# A nanobody against bacterial translation initiation factor IF-1

The target is bacterial translation initiation factor IF-1, a small protein that binds the small ribosomal subunit as protein synthesis begins. The sequence used may be one domain of it.

Target sequence: MELDGEVVEALRNGYFRIALDGGHETLGYTAGKMRRYRIRIFPGDRVKIELSPYDLNRGRIVYRYK

The binder is a nanobody, a single antibody domain that usually recognizes its partner through three loops: CDR1, CDR2 and CDR3. Residues are numbered sequentially along the chain shown, not by an antibody scheme.

Starting binder sequence: QVQLVESGGGLVQAGGSLRLSCAASGFPLSKGSNYWYRQAPGKEREWVAAILKSGDRTRYADSVKGRFTISRDNAKNTVYLQMNSLKPEDTAVYYCNVIEITKDPIVYNYWGQGTQVTVSA

Predicted starting complex, target first:
């Protein structure tokens, strides 16, 4: 399941606090591809999050919008 | 030990106003982001409003924009929902929700028991 949101805070160990557009917050981490291409994530960035059906409190950041 | 207790619900005529309160114990509300949800009979619970951890960012569902206002009083450890221009469609049980995501990270997710709001035509 993919949702859009905003990065609110950078956390330890490569995690981010993400405010989803539906009002919820979730934990985000960057996809391996994004790390390989050195795509940096900062507070205020708009991102696309892939949520696990097994843990809706965690999501993989798969895209950073301009 | 964490408790969220909603209050301020009741019966009100269409066009009227209510203010809901969510008082917290065992947890400073300023450590998390605070939400209001509602659930009408036979419907799924839906998000209504949010006030983020910083306290200066608020967000609203389209159905309530311009009519509802979320606020937080950190000294009273209480979140409010001011509901103006109420409509019969606003009839629901309203729930307070708090989510804290720590720097570790750890996710804490707390819910209140709900308060009934009934808007008569």
């Amino acid at each position: 399941m993919e949702l859009d949101g905003e990065v609110v805070e950078a956390l330890r160990n490569g995690y981010f606090r993400i405010a989803l557009d539906g009002g919820h917050e979730t934990l985000g981490y960057t996809a391996g591809k994004m790390r390989r291409y050195r795509i940096r994530i900062f507070p205020g960035d708009r991102v696309k999050i892939e949520l696990s059906p097994y843990d809706l409190n965690r999501g993989r950041i798969v895209y950073r919008y301009k | 030990q964490v408790q969220l207790v909603e209050s301020g619900g009741g019966l009100v005529q269409a066009g009227g106003s209510l203010r809901l309160s969510c008082a917290a114990s065992g947890f400073p509300l300023s450590k998390g982001s605070n939400y209001w949800y509602r659930q009408a009979p036979g419907k799924e619970r839906e998000w209504v409003a949010a006030i983020l951890k910083s306290g200066d960012r608020t967000r609203y569902a389209d159905s309530v924009k311009g009519r509802f206002t979320i606020s937080r009083d950190n000294a009273k450890n209480t979140v409010y929902l001011q509901m103006n221009s109420l409509k019969p469609e606003d009839t629901a049980v309203y729930y307070c929700n708090v989510i804290e995501i720590t720097k570790d990270p750890i996710v804490y997710n707390y819910w209140g028991q709900g308060t009934q709001v009934t808007v008569s035509a």

All structures and binding outcomes here are computed estimates, and only experiments could confirm them. The starting design sits uncertainly: the model cannot place it on IF-1 with confidence, so none of its side chains can be assigned a trustworthy partner. It serves as the first reference. Each mutant is compared with the reference of the moment and replaces it only if predicted to bind better.

## S33R, R59N, N97H, I101D

Change: S33R in CDR1, R59N in CDR2, and N97H and I101D in CDR3. Predicted effect on the binder's hold on the target: looser. The reference stays. Neither binder is placed confidently, so there are no contacts to compare. I101D swaps an oily side chain for a charged one, and losing that apolar surface may contribute, but four edits arrive together and none can be singled out.

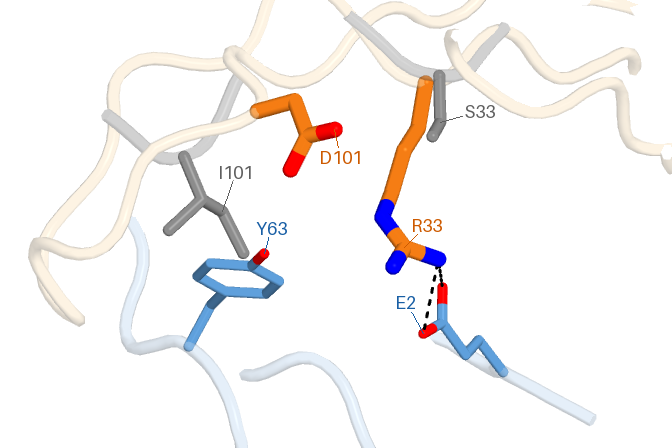
Close-up of I101D and S33R, with the old binder laid onto the new pose; the old side chains are gray, the new ones orange, and target residues E2 and Y63 blue. Throughout, dashed lines are the polar contacts of just the one model drawn; some don't hold up in repeat predictions, and the text doesn't count them.

## V107N

If V107N is engineered into this binder, the target is predicted to find it a looser partner. The edit stands alone, so the loss belongs to it, and V107 is kept. The site lies late in CDR3, where a compact apolar side chain gives way to a polar amide of similar size. The poses are too uncertain to show what either residue touches; a need for apolar character here is a reasonable inference.

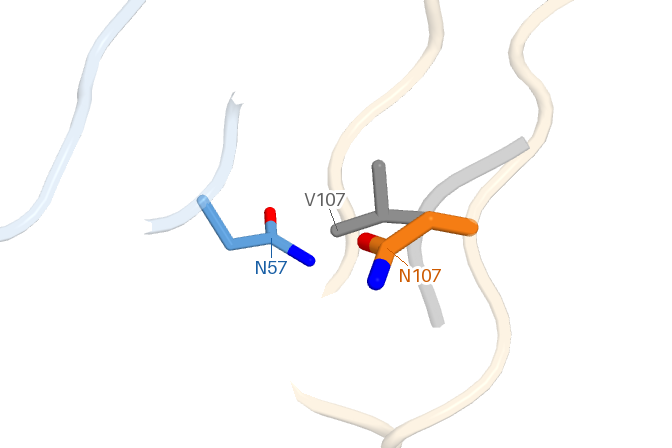
Close-up of V107N, with the old binder laid onto the new pose and target residue N57 drawn.

## D104E, P105E

Here's the takeaway for D104E with P105E: predicted binding deteriorates, and the reference is retained. The edits are neighbors in CDR3. D104E keeps the negative charge and lengthens the side chain; P105E replaces a rigid ring with a flexible, charged chain. Losing the proline looks like the more disruptive change, though the pair cannot be separated and no reliable contacts help to decide.

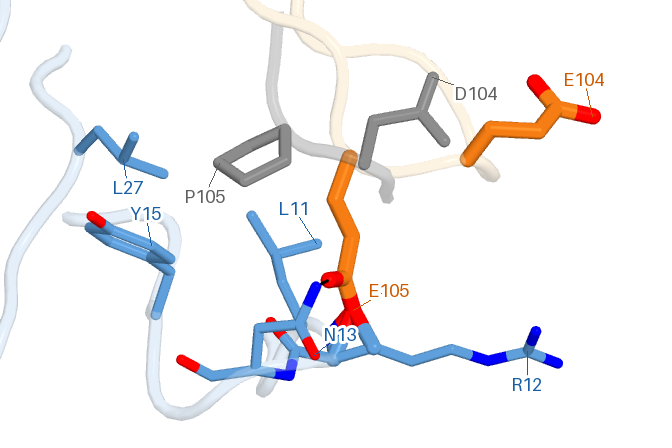
Close-up of P105E and D104E, with target residues L11, R12, N13, Y15 and L27 drawn.

## L29I, N34L, I99R, N109D

Relative to the reference, the combination of L29I, N34L, I99R and N109D is not predicted to alter the association with the target. The reference is therefore not replaced. L29I and N34L fall in CDR1, I99R and N109D in CDR3. The set includes a near-neutral swap, a polar-to-oily change, a new positive charge and a new negative one. Without a confident pose, it is impossible to say whether these sites matter little or whether gains and losses cancel.

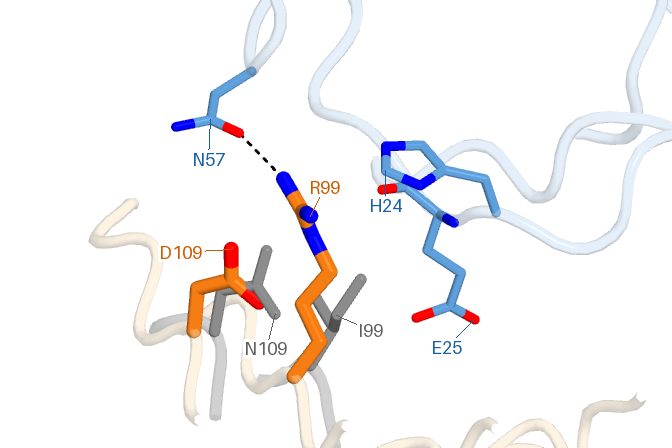
Close-up of I99R and N109D, with target residues H24, E25 and N57 drawn.

## T102P, D104G

Change: T102P and D104G, both in CDR3. Predicted effect on the binder's hold on the target: looser, so neither edit is carried forward. Proline stiffens a backbone and glycine frees it, so the mutant may hold its loop in a less suitable shape. That is inference only: the model gives no dependable contacts before or after, and the two edits are not tested apart.

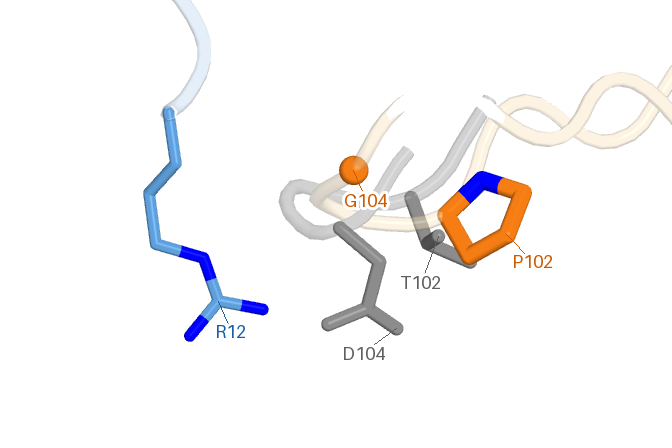
Close-up of D104G and T102P, with target residue R12 drawn.

## P105F

If P105F is engineered into this binder, the target is predicted to find it a looser partner. The reference keeps its proline. This mutant changes CDR3 at one point only, trading a compact, constrained ring for a large, flat aromatic one. Extra aromatic surface evidently does not compensate in the prediction; the bulk may simply be hard to accommodate. The uncertain pose cannot show where a clash would fall.

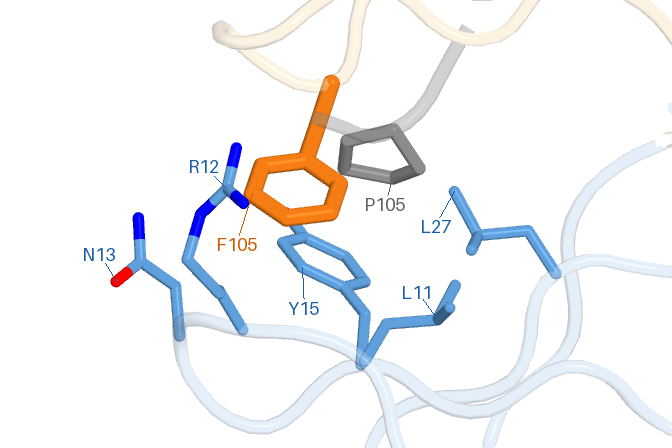
Close-up of P105F, with target residues L11, R12, N13, Y15 and L27 drawn.

## S33Y

Here's the takeaway for S33Y: predicted binding deteriorates, and serine remains in the reference. The site is in CDR1, and the edit is tested alone. Tyrosine keeps a hydroxyl but carries it on a much larger aromatic side chain, so size is the likelier problem than lost polarity. No contact can be cited in support, because neither version is confidently posed.

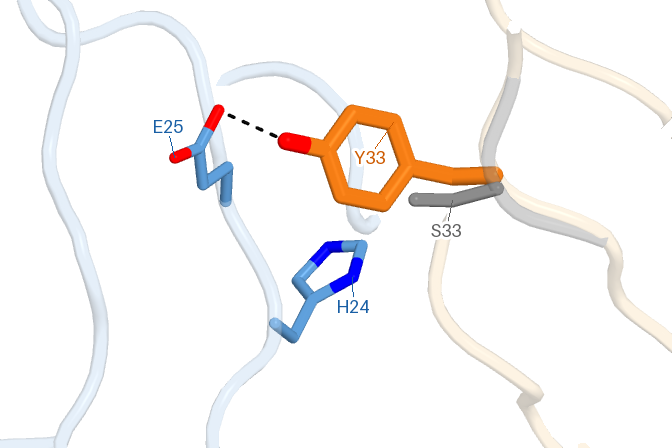
Close-up of S33Y, with the old binder laid onto the new pose and target residues H24 and E25 drawn.

## R59Y, P105Y

Relative to the reference, R59Y with P105Y is predicted to weaken the association with the target, and the mutant is set aside. R59Y, in CDR2, exchanges a positive charge for an aromatic ring. P105Y puts another bulky aromatic at the CDR3 position where phenylalanine alone was already unfavorable. That precedent makes P105Y a suspect, but the share owed to R59Y is unknown, and there are no firm contacts to consult.

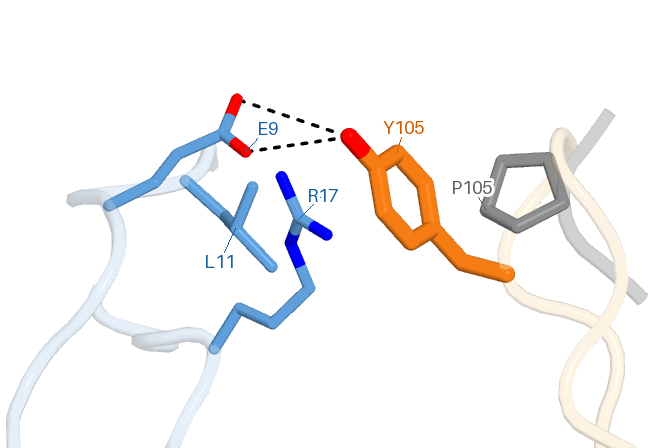
Close-up of P105Y, with the old binder laid onto the new pose and target residues E9, L11 and R17 drawn.

## S33L

Change: S33L. Predicted effect on the binder's hold on the target: looser. The reference is unchanged. This single edit in CDR1 replaces a small polar side chain with a larger oily one. Since tyrosine also fared worse here despite its hydroxyl, added bulk is a reason that covers both mutants. The contacts remain unresolved.

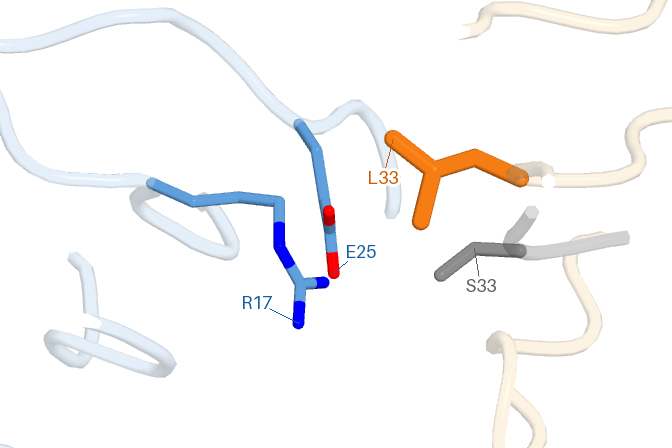
Close-up of S33L, with target residues R17 and E25 drawn.

## K53E

If K53E is engineered into this binder, the target is predicted to find it a looser partner. The reference keeps its lysine. The edit, alone in CDR2, reverses a side chain's charge from positive to negative. IF-1 carries many charges of both signs, so a reversal could plausibly upset the local balance, but without a confident pose the residue's target neighbors cannot be identified.

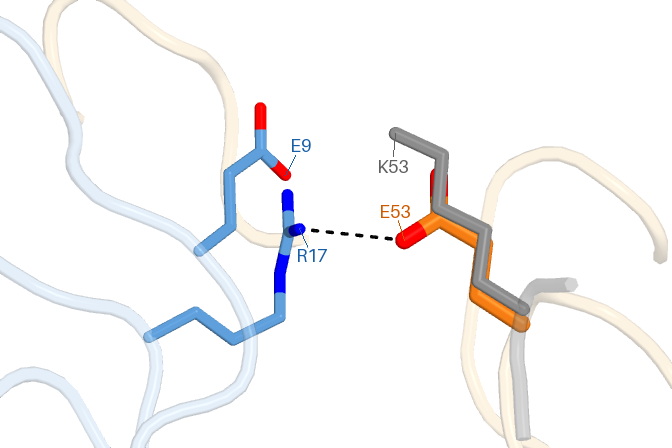
Close-up of K53E, with target residues E9 and R17 drawn.

## T102V, D104N

Here's the takeaway for T102V with D104N: predicted binding deteriorates. The reference is kept. Both CDR3 edits nearly preserve shape while changing chemistry: T102V removes a hydroxyl, and D104N removes a negative charge. The earlier T102P also lost the hydroxyl and also fared worse, which hints that it is useful. Both T102 mutants carried a D104 edit too, so the hint is weak.

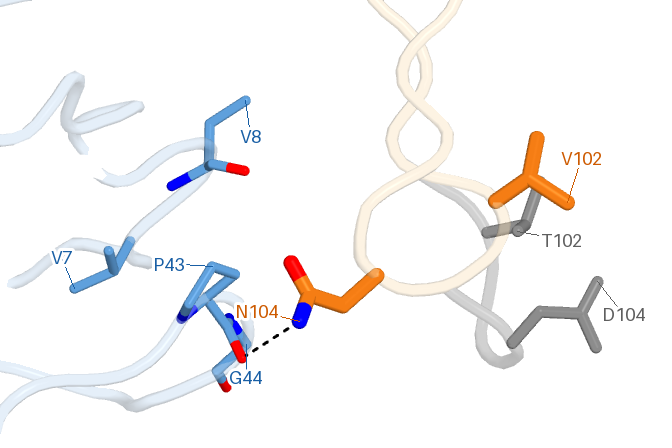
Close-up of D104N and T102V, with the old binder laid onto the new pose and target residues V7, V8, P43 and G44 drawn.

## S33Y, R59K, I101R, K103H

Relative to the reference, the set S33Y, R59K, I101R and K103H is predicted to weaken the association with the target. None of it is carried forward. S33Y was unfavorable by itself, so it may well be part of the cause. R59K keeps its positive charge, I101R puts charge where there was an oily side chain, and K103H gives up a long, flexible amine. The pose is too uncertain to apportion the loss.

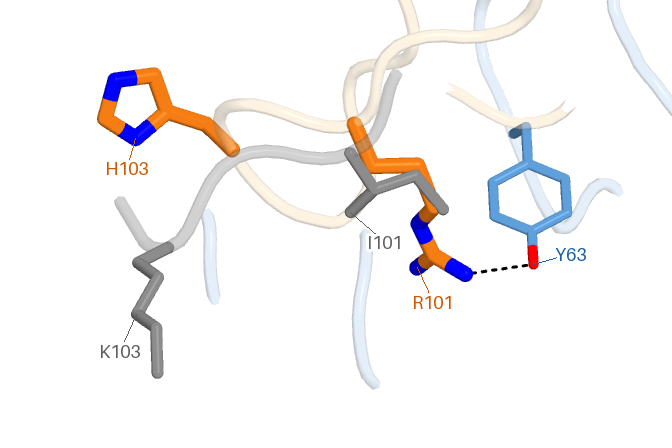
Close-up of I101R and K103H, with the old binder laid onto the new pose and target residue Y63 drawn.

## I101W

Change: I101W. Predicted effect on the binder's hold on the target: looser, and isoleucine stays in the reference. Here the CDR3 site is tested alone, with a residue that remains largely hydrophobic. Being oily is thus not enough; tryptophan's much greater size is the probable obstacle. The model offers no reliable contacts to show what it would run into.

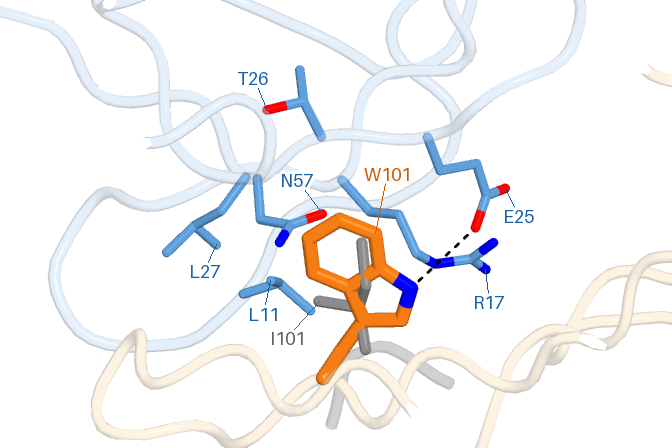
Close-up of I101W, with target residues L11, R17, E25, T26, L27 and N57 drawn.

## S33R, R57S, R59N, P105F

If S33R, R57S, R59N and P105F are engineered into this binder together, the target is predicted to find it a looser partner. The reference stands. P105F was already unfavorable alone, which offers a partial explanation. The mutant also loses two positive charges from CDR2 and gains one in CDR1. Their separate effects are hidden, and no confident contacts reveal them.

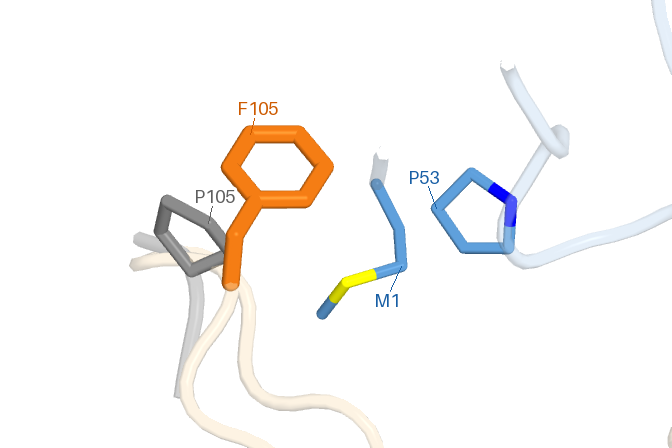
Close-up of P105F, with the old binder laid onto the new pose and target residues M1 and P53 drawn.

## S33E, V107I

Here's the takeaway for S33E with V107I: predicted binding deteriorates, and the reference is not replaced. V107I is a mild change in CDR3, adding a little apolar bulk. S33E is more drastic, putting a longer, negatively charged side chain in CDR1. Suspicion falls on S33E, since larger residues at 33 fared worse alone, but this mutant does not isolate it, and its contacts are unresolved.

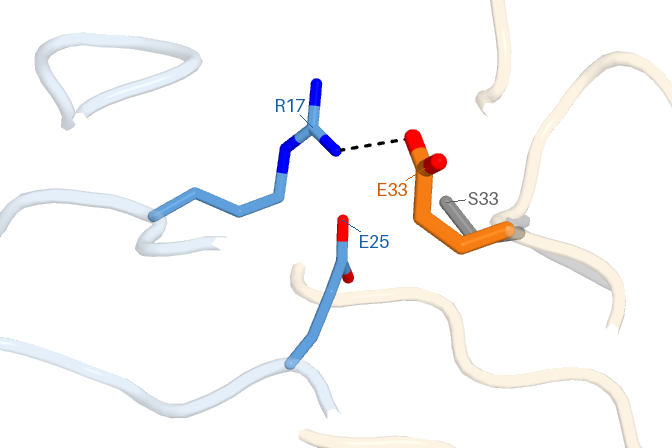
Close-up of S33E, with target residues R17 and E25 drawn.

## K53Y, I99Q

Relative to the reference, K53Y with I99Q is predicted to strengthen the association with the target by a large margin. Both edits are carried forward in a new reference, which the model can now place with confidence. In CDR2, Y53 lies against the target's R17; in CDR3, Q99 comes lightly up to the target's E25 and N57. An aromatic ring suits an arginine side chain, and a polar amide suits polar neighbors, which may be why the pair does well. The old contacts are unknown, and the credit cannot be divided.

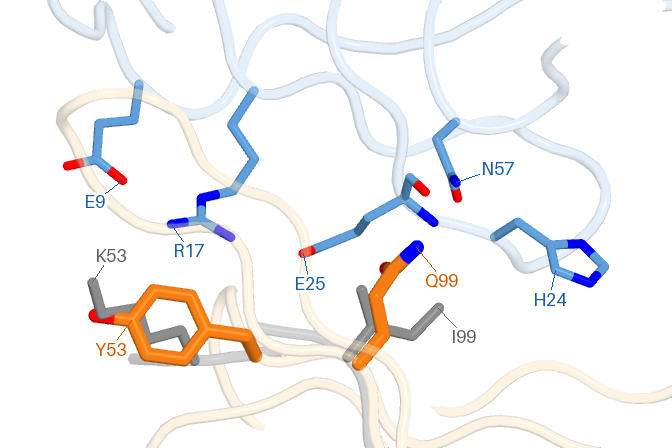
Close-up of K53Y and I99Q, with target residues E9, R17, H24, E25 and N57 drawn.

## G55N

Change: G55N. Predicted effect on the binder's hold on the target: tighter. The edit is tested alone and joins the reference. Yet the contacts do not explain it: this CDR2 residue has no steady target contact as glycine or as asparagine. Elsewhere, the binder's R57 loses a salt bridge with the target's E6, and I101 no longer rests on the target's E25. Asparagine is less flexible than glycine, so a steadier loop is possible, but unproven.

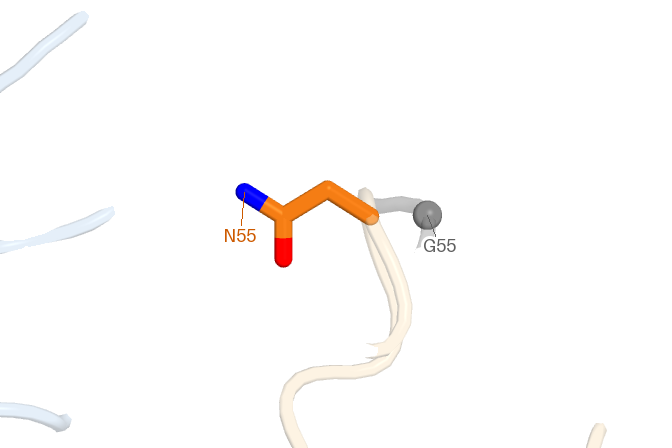
Close-up of G55N, with no target residue close enough to be drawn.

## N34M, Y53L, Q99R, K103D

If N34M, Y53L, Q99R and K103D are engineered into this binder, the target is predicted to find it a far looser partner. The reference is untouched, and the mutant loses its confident pose. In the reference, Y53 lies against the target's R17, Q99 hydrogen-bonds to N57 and to the backbone of E25, and K103 forms a salt bridge with E9 while its backbone pairs with that of R12. N34 has no steady contact. K103D would set a negative charge near E9, a likely source of repulsion, though the edits are not separated.

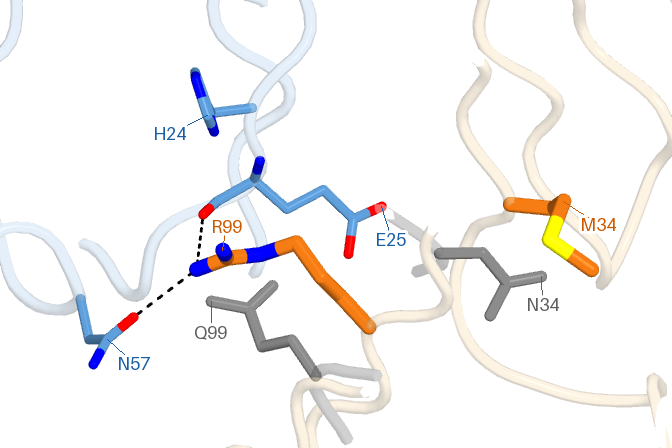
Close-up of Q99R and N34M, with target residues H24, E25 and N57 drawn.

## P28T, D56G, R59K, D104Q

Here's the takeaway for P28T, D56G, R59K and D104Q: predicted binding improves, and all four enter the reference. P28 in CDR1 and D56 in CDR2 have no steady target contact before or after the edits. In CDR2, K59 rests on the target's G23 just as R59 did. In CDR3, D104 had a salt bridge with the target's R12; Q104 gives it up but keeps the backbone hydrogen bond to N13. The listed contacts show a loss and no gain, so they leave the improvement unexplained.

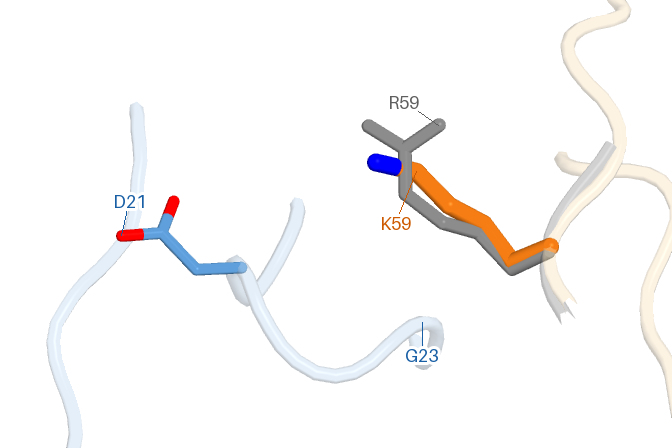
Close-up of R59K, with target residues D21 and G23 drawn.

## The final design

The last mutant is the overall best. It combines K53Y, I99Q, G55N, P28T, D56G, R59K and D104Q, and is predicted to bind far better than the starting design. Confidence in its modelled interface is moderate.

Final binder sequence: QVQLVESGGGLVQAGGSLRLSCAASGFTLSKGSNYWYRQAPGKEREWVAAILYSNGRTKYADSVKGRFTISRDNAKNTVYLQMNSLKPEDTAVYYCNVQEITKQPIVYNYWGQGTQVTVSA

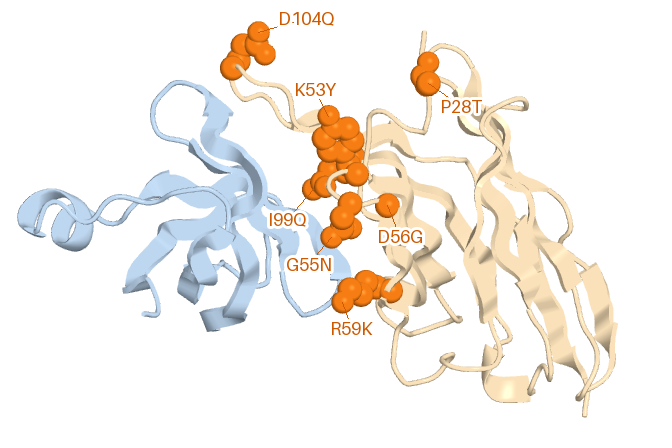
The whole final complex, with the target in pale blue, the binder in pale orange, and the side chains that differ from the start shown as orange spheres.

## What this target wants from a binder

In the final model, the nanobody covers a mixed surface of IF-1: polar and charged at E9, R17, H24, E25 and N57, more apolar around Y15 and L27. The predictions favor meeting each part with matching chemistry.

Around H24 and E25, they favor small polar groups and aromatics. The binder's S33 and S54 hydrogen-bond to E25, Y35 reaches its backbone, and Y35, Y37, W47 and L52 gather around H24. Position 33 should stay small: tyrosine and leucine each fared worse alone, and arginine and glutamate did so in company.

At position 53, the favored residue is tyrosine, which lies against R17. Glutamate alone was worse, while leucine belonged to a mutant that did far worse. At position 99, a neutral polar glutamine suits E25 and N57. Its benefit was only ever seen alongside K53Y, and arginine there gave no gain in one combination and accompanied a large loss in another.

Near L27, CDR3 needs compact, apolar residues. I101 also touches R17 and T26, and tryptophan in its place was worse. P105 sits against Y15 and L27, and no replacement tried there helped, including phenylalanine alone. V107 meets L27 and N57, and asparagine was worse.

K103 is worth keeping for its salt bridge with E9, though its replacements were tested only in groups. Position 104 is more tolerant than its lost salt bridge with R12 suggests: glutamine appeared in an improved mutant, while glutamate, glycine and asparagine appeared in poorer ones, always with other edits. Lysine at 59 likewise appeared in both a worse and a better set, so it is acceptable rather than proven helpful.

Finally, G55N improved the prediction without touching the target, so residues beyond the contact surface deserve attention too. What the predictions advise against is bulk at 33, 101 or 105, polarity at 107, and negative charge at 53.